# Shaping a nanobody to an AcrR-family regulator

How can a binder cover an oily surface without stranding the polar groups around it? That is the problem posed by this site on an AcrR-family DNA-binding transcriptional regulator from Actinomycetes. Its helices offer aliphatic and aromatic side chains, while nearby acids and amides need water or a hydrogen-bonding partner. All structures and binding changes here come from a computational model, not from observation.

Target sequence: MPRVVDHQQRRAEIVHAVWQLIARRGIAGVTLRAVAAEAEISMGRVQHYFSSREELVLHGCRMMLDGAQEALARNTDDLTPWQELCVLVRHSIPQTPEFAVGTIVWNAYIALAVDSPAIADLVRRAHRDGVERARDLLVAAQADGTVRDDLDPRRTGQRLLALSEGYGVRVLAGSLDAAEALDVVDAELRGLLDANGTSAER

Starting nanobody: QVQLVETGGGLVQPGGSLKLSCAASGSSSSILRMGWYRQAPGKQRELVATMTSVGNIKSEDSVKGRFTISRDNAKNTVYLQMNSLKPEDTAVYYCNAFFPGMLFPEYWGQGTQVTVSS

Predicted complex (target, then binder):
């Protein structure tokens, strides 16, 4: 019991250090030495849990994706399909500076995917799973009358997720503030709403 | 960084009441879900009650009718009114807040002890 908890907790602490380093210094700043210093442990201790920099970086990506998916699922399973779609589309945009760390780290992994087949597999899977979820939510929102029937759920989901990810990058770069990016995304979401049928009866 | 601070725990007799409070401090305007989990010694952490910013409530069956969750969105604060307390409600109660985002989607408080004992 204590040994298992310590092992998983220690791995998580090491990965959190990786994410902080990526956010401050980019992927190039991630070395086993820098990670050990950031996590306030010996390099031998890091090497006990991770045999290489590449394994550590890969595990950081996997842990990021698994943790976000699990937390999102647990916290949105009682929302309407429309409400959940809005959460899914908006969550890529960093609404405050403290939330920018996640967006920075995710975009660093996307860039790394160009040179890393293992990271590319994770990124492609995450994008595919996101589009499939958005499609399913749009189908359900069409079925309950919230979203209009004349759009393709898969293509629309893919467009919205790509748009929000792109605006997330623009917010990081300082080209827009988060409120401006969210206004654009919210306008795109409102454009999906069925204005004629269900609303007229209310 | 977002910090969650719980208050209101303590010792109470069976049948008594307590009100827990949790305030989220820091620059946070996007808390989708806030609420309470609890962990008794030797047990896994379990849901007690949570509430979305739009009013959706989840709660464990054993506390329905006895515990009431509410939020003050202006203060980013969630409350748990606990009535008809039983010895099996004894646990550390943890505040939880979910922020939709790419990393660190959930935050946890340090916990507050609730003890129901004669």
């Amino acid at each position: 019991m204590p040994r298992v908890v310590d092992h998983q907790q220690r791995r998580a602490e090491i990965v959190h250090a990786v994410w902080q380093l990526i956010a401050r210094r980019g992927i190039a700043g991630v070395t086993l030495r820098a990670v050990a210093a950031e996590a306030e442990i010996s390099m031998g201790r890091v090497q006990h849990y991770f045999s290489s920099r590449e394994e550590l970086v890969l595990h950081g990506c996997r842990m990021m994706l698994d943790g976000a998916q699990e937390a999102l699922a647990r916290n949105t399973d009682d929302l309407t399909p429309w409400q959940e779609l809005c959460v899914l589309v908006r969550h890529s945009i960093p609404q405050t500076p403290e939330f920018a760390v996640g967006t920075i780290v995710w975009n660093a992994y996307i860039a790394l995917a160009v040179d890393s087949p293992a990271i590319a597999d994770l990124v492609r899977r995450a994008h595919r799973d996101g589009v499939e979820r958005a499609r399913d939510l749009l189908v359900a929102a069409q079925a309950d009358g919230t979203v209009r029937d004349d759009l393709d759920p898969r293509r629309t989901g893919q467009r919205l997720l790509a748009l929000s990810e792109g605006y997330g990058v623009r917010v990081l770069a300082g080209s827009l503030d988060a409120a401006e990016a969210l206004d654009v995304v919210d306008a795109e979401l409102r454009g999906l709403l069925d204005a004629n049928g269900t609303s007229a009866e209310r | 960084q977002v910090q969650l601070v719980e208050t209101g725990g303590g010792l109470v007799q069976p049948g008594g009441s307590l009100k827990l409070s949790c305030a989220a401090s820091g620059s946070s305007s996007s808390i989708l879900r806030m609420g309470w989990y609890r962990q008794a010694p030797g047990k896994q952490r379990e849901l007690v009650a949570t509430m979305t910013s739009v009013g959706n409530i989840k709660s464990e069956d054993s506390v329905k009718g006895r515990f009431t969750i509410s939020r003050d969105n202006a203060k980013n604060t969630v409350y748990l009114q606990m009535n008809s307390l039983k010895p099996e409600d004894t646990a550390v109660y943890y505040c939880n807040a979910f922020f939709p985002g790419m990393l660190f989607p959930e935050y946890w408080g340090q916990g507050t002890q609730v003890t129901v004992s004669s």

Numbering runs sequentially along each chain, without an antibody numbering scheme. Each round edits the incumbent, the best design so far.

## The binding loops and their footprint

Round 1. What follows from S28->D + N56->Y + F104->G in the binder?

Prediction: The design ranks far lower, so the start remains the incumbent. In CDR2, N56 donates a hydrogen bond to the backbone of target D78, which tyrosine does not replace. In CDR3, glycine gives up the packing of F104 against target H16 and W19. CDR1 position 28 has no lasting contact either way. The edits arrive together, so none can be singled out.

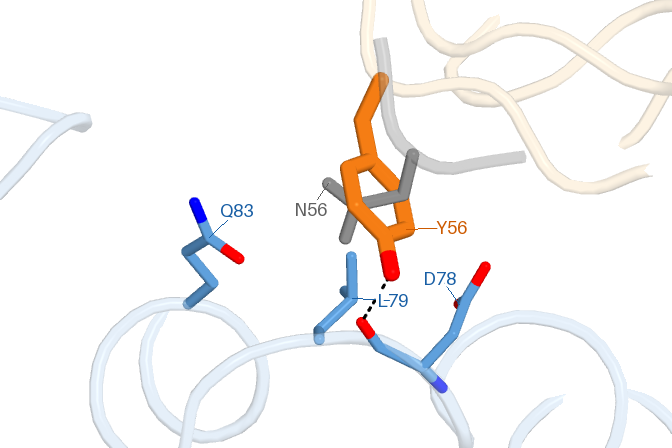
N56->Y near target D78, L79 and Q83, with the old side chain gray, the new one orange and target residues blue. Each close-up shows one of several predicted models, with close polar atoms joined by dashes; the description keeps to bonds found in a majority of the models.

Round 2. How does CDR1 respond to L32->P?

Prediction: Predicted affinity falls sharply, and the edit is dropped. Leucine rests against target V87, whereas proline finds no stable partner. Binder N56 also loses its bond to target D78, and binder M102 leaves target H91 and S92. Proline restricts the backbone, so it may disturb the loop as well as remove a hydrophobic contact.

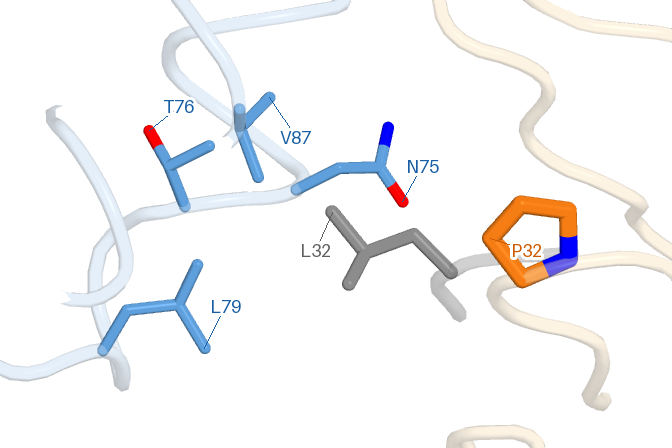
L32->P beside target N75, T76, L79 and V87.

Round 3. What does removing a CDR1 hydroxyl with S29->A do?

Prediction: The edit is predicted to improve binding and enters the incumbent. Serine has no consistent contact, but alanine packs against target Q95 and F99. Nearby, binder S27 gains a hydrogen bond to target E98, and the backbone of binder S30 bonds to target Q95. The methyl group may help the loop settle here, although some CDR3 packing is lost.

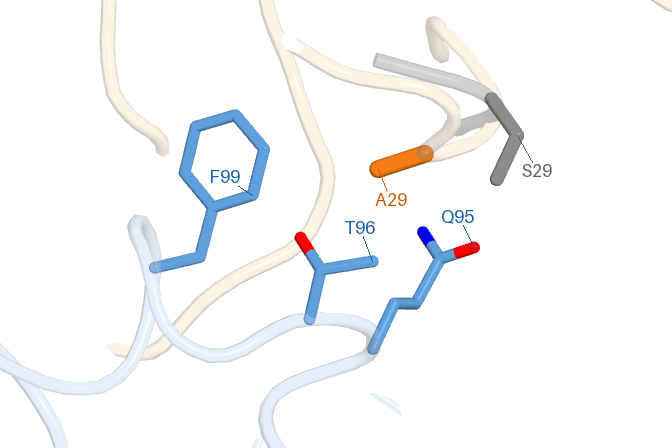
S29->A with target Q95, T96 and F99.

## CDR3 on the helices, CDR1 at the rim

Round 4. Where does the binder stand after S27->L + L103->I?

Prediction: It is inferior by the score, and the incumbent stays. Leucine at 27 cannot hydrogen-bond to target E98 and only grazes it. Isoleucine at 103 keeps leucine's contacts with target W19, M64 and G102 and adds V101. Binder A29 and S30 lose contacts too, so the visible damage is mostly in CDR1, though neither edit is tested alone.

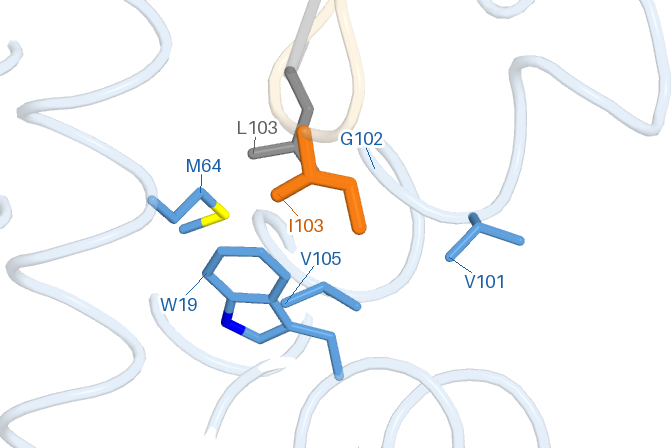
L103->I among target W19, M64, V101, G102 and V105.

Round 5. What happens with R33->Y + L103->G?

Prediction: The predicted effect is strongly negative, and both edits are discarded. In the incumbent, CDR1 residue R33 lies against target N75 and forms a salt bridge with D78, while binder L103 covers target W19, M64 and G102. Tyrosine removes the charge and glycine the hydrophobic side chain. The model cannot place this variant reliably, so its contacts cannot be read.

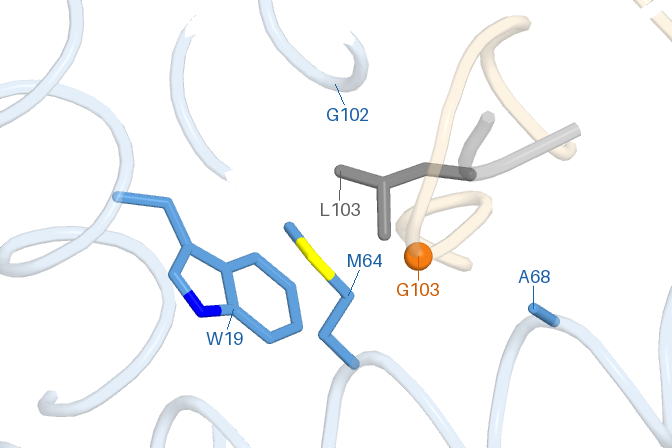
L103->G with target W19, M64, A68 and G102.

Round 6. How does the binder fare with S27->A + F99->L?

Prediction: It ranks lower, leaving the incumbent in place. Alanine at 27 loses the hydrogen bond to target E98. Leucine at binder position 99, in CDR3, still touches the target's own F99, but without an aromatic ring. Binder A29 and S30 again lose contacts, so a poorer fit around this target loop is plausible.

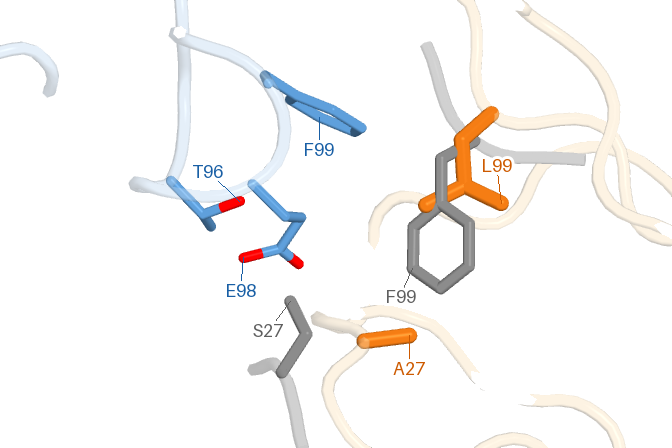
S27->A + F99->L near target T96, E98 and F99.

Round 7. What comes of S28->T + M102->P + F104->Y?

Prediction: Predicted affinity is about level, and the incumbent is kept. Binder position 28 stays peripheral. Proline at 102 gives up methionine's packing on target M64, S92 and W106 and its backbone bond with H91, but picks up I93 and P94. Tyrosine at 104 trades target A71 for A68 and hydrogen-bonds to H91. Gains and losses may cancel.

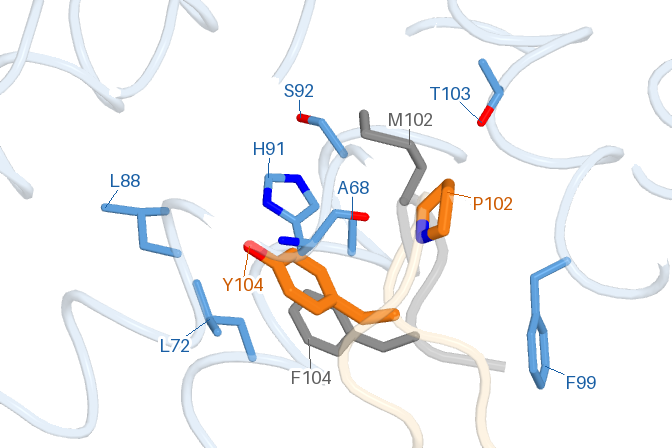
M102->P + F104->Y with target A68, L72, L88, H91, S92, F99 and T103.

Round 8. What is the effect of A29->S + S30->G + M102->A?

Prediction: The set is predicted to impair binding and is not kept. Serine at 29 only brushes target Q95, and glycine at 30 loses the backbone bond to it. Alanine at 102 keeps none of methionine's contacts, and the binder shifts on the target. Undoing the favorable edit of round 3 could explain part of the decline.

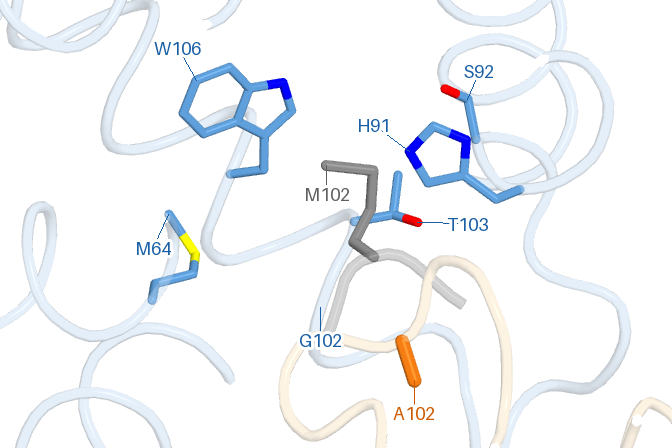
M102->A with target M64, H91, S92, G102, T103 and W106.

## The aromatic positions and their neighbors

Round 9. What does F98->L do in the binder's CDR3?

Prediction: Predicted affinity drops steeply, so F98 stays. Phenylalanine spans target A71 and N75, while leucine reaches only N75. This lone edit shows that hydrophobicity is not enough here. The broad, flat ring probably fits the helix better, though the modest contact change does not fully explain so large a fall.

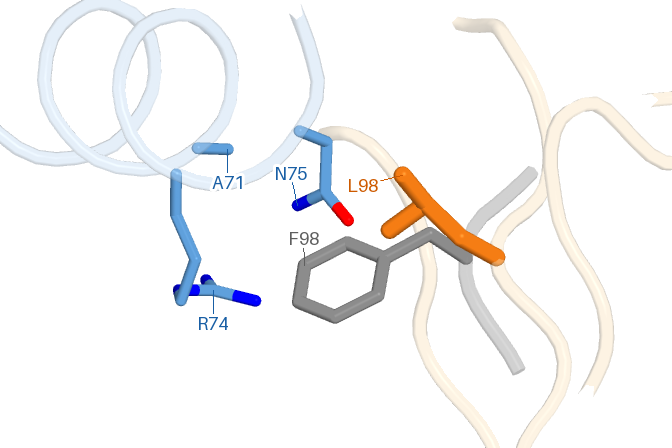
F98->L beside target A71, R74 and N75.

Round 10. How does A29->N + F104->A compare?

Prediction: The rank is essentially unchanged, and the incumbent holds. Asparagine at 29 keeps target F99 but loses Q95. Alanine at 104 touches target A68 instead of A71, L72 and H91, while binder F98 regains target L72. A ring at 104 therefore seems dispensable in this setting, which cautions against blaming round 1 on its removal.

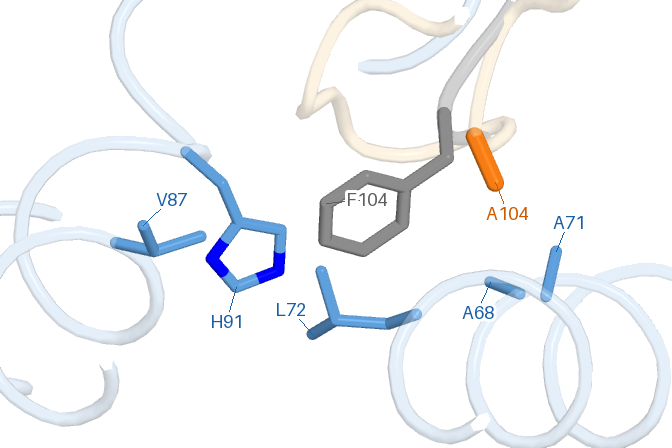
F104->A with target A68, A71, L72, V87 and H91.

Round 11. Which way does A29->T + F99->K move the design?

Prediction: The predicted effect is negative, and neither edit is retained. Threonine at 29 only skims target Q95, T96 and F99, where alanine packs against Q95 and F99. Lysine at 99 still touches target F99 and adds a hydrogen bond to Q95, but binder S30 loses its own bond to that residue. A new polar contact does not guarantee a net gain.

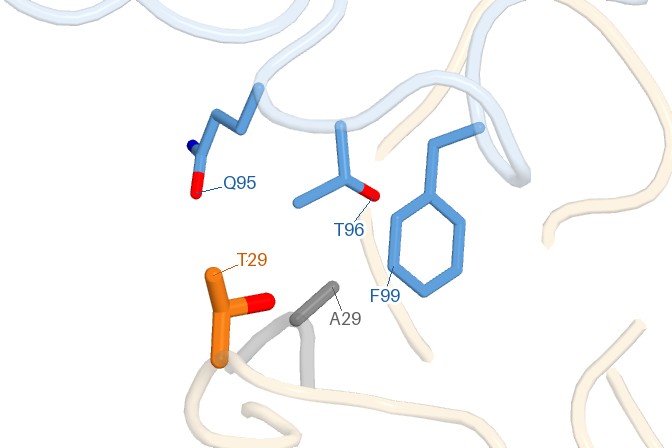
A29->T near target Q95, T96 and F99.

Round 12. What results from V54->F + F104->Y?

Prediction: The pair is superior by the score and joins A29 in the incumbent. In CDR2, valine hardly reaches target Q83, whereas phenylalanine covers L79, Q83 and V87. Tyrosine at 104 lies on target G67, A68 and A71, leaving L72 and H91. The added hydrophobic coverage at 54 is a plausible cause, but no variant isolates it.

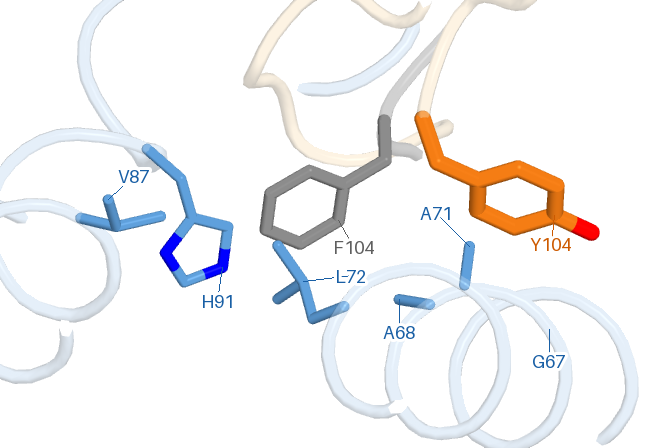
F104->Y with target G67, A68, A71, L72, V87 and H91.

Round 13. What about F98->Q + F99->I in CDR3?

Prediction: The design is far inferior by the score and is set aside. Glutamine at 98 keeps contact with target N75 and adds a hydrogen bond, while isoleucine at 99 still meets target F99. The contacts alone do not explain the fall. Both rings are gone, however, and round 9 suggests that losing F98 could be enough.

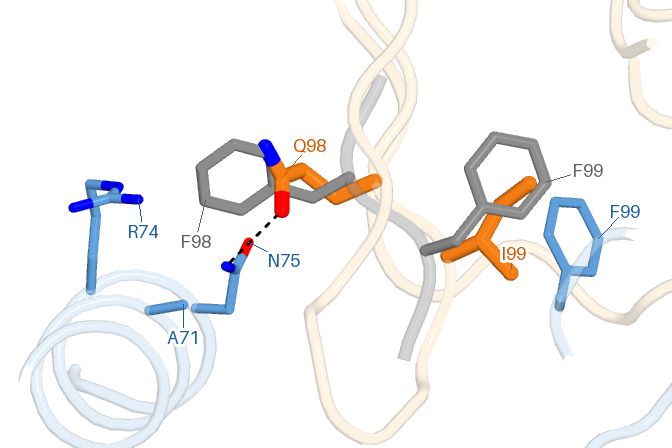
F98->Q + F99->I with target A71, R74, N75 and F99.

Round 14. How does CDR3 take F99->Y + Y104->F + E106->Y?

Prediction: Predicted affinity rises, and all these edits carry forward. Tyrosine at 99 keeps a ring against target F99 and adds packing and a hydrogen bond to Q95, through that residue's backbone. Phenylalanine at 104 moves to target H16, W19, Q20 and V101. Glutamate at 106 has only a faint contact with target R74, whereas tyrosine packs on A71 and hydrogen-bonds to N75. Any of these changes could contribute.

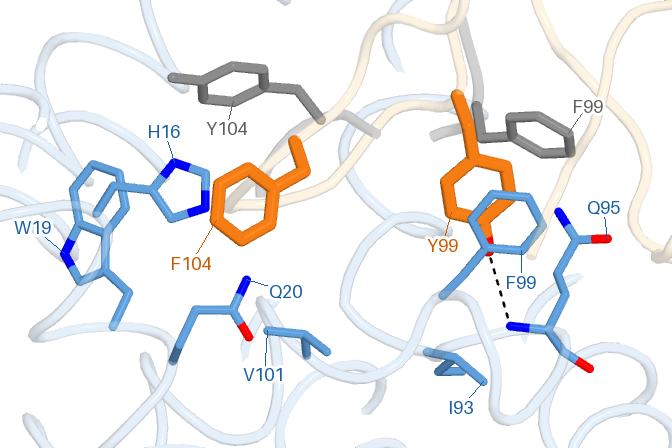
Y104->F + F99->Y, with the old binder laid onto the new pose, near target H16, W19, Q20, I93, Q95, F99 and V101.

## CDR1 beside the target loop

Round 15. What does S27->G do by itself?

Prediction: The predicted effect is neutral, so the incumbent keeps serine. Glycine loses the hydrogen bond to target E98 and the packing on E98 and F99 at no apparent cost. That bond may be exposed enough for water to replace it. This points toward the edits at 103 and 99 in rounds 4 and 6, although leucine or alanine at 27 need not behave like glycine.

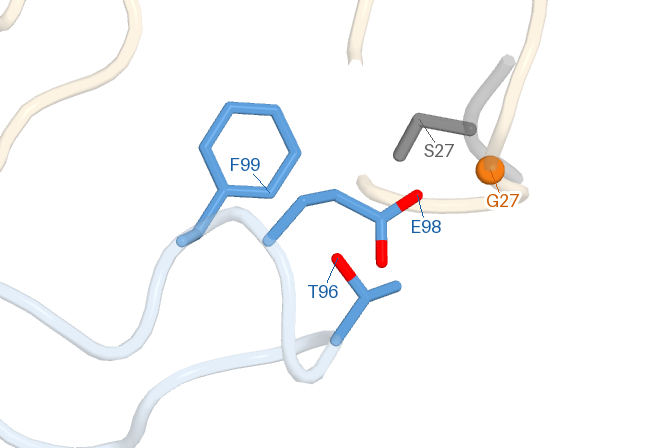
S27->G near target T96, E98 and F99.

## What this target wants

The best design comes from round 14. It carries S29->A + V54->F + F99->Y + E106->Y, ranks far higher than the start and has a confidently predicted interface.

Final nanobody: QVQLVETGGGLVQPGGSLKLSCAASGSSASILRMGWYRQAPGKQRELVATMTSFGNIKSEDSVKGRFTISRDNAKNTVYLQMNSLKPEDTAVYYCNAFYPGMLFPYYWGQGTQVTVSS

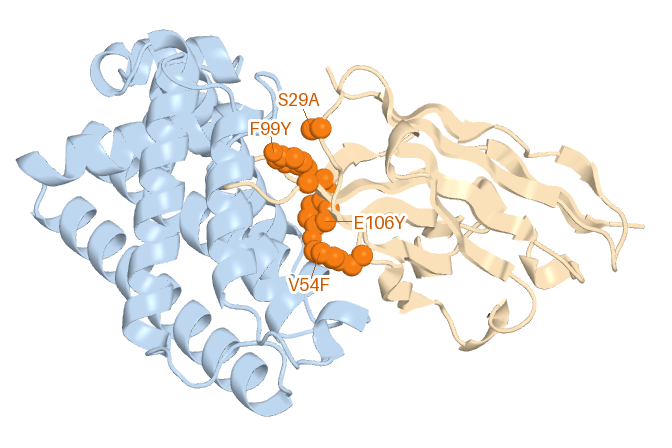
The final complex, with the target pale blue, the binder pale orange and side chains that differ from the start as orange spheres.

The predictions favor hydrophobic coverage of the helices. Single edits give the clearest support to binder F98 on target A71, L72 and N75, and to binder L32 on target V87. Binder M102 and L103 cover the patch around target W19, M64 and W106, and F54 extends coverage to target L79, though their evidence comes from combined edits.

At the rim, the predictions favor a small nonpolar side chain at binder position 29. The best design also has tyrosines at 99 and 106, which pair packing with hydrogen bonds, and retains R33, N56 and the untested K58 facing the target's acidic D77 and D78 loop. Binder positions 27 and 104 appear more tolerant.

The model argues against proline at binder position 32 and against losing the ring at 98. Combinations that remove the ring at 99, replace R33 or N56, or strip 102 or 103 down to alanine or glycine also rank lower. Here, preserving shape and packing appears to matter more than adding a hydrogen bond.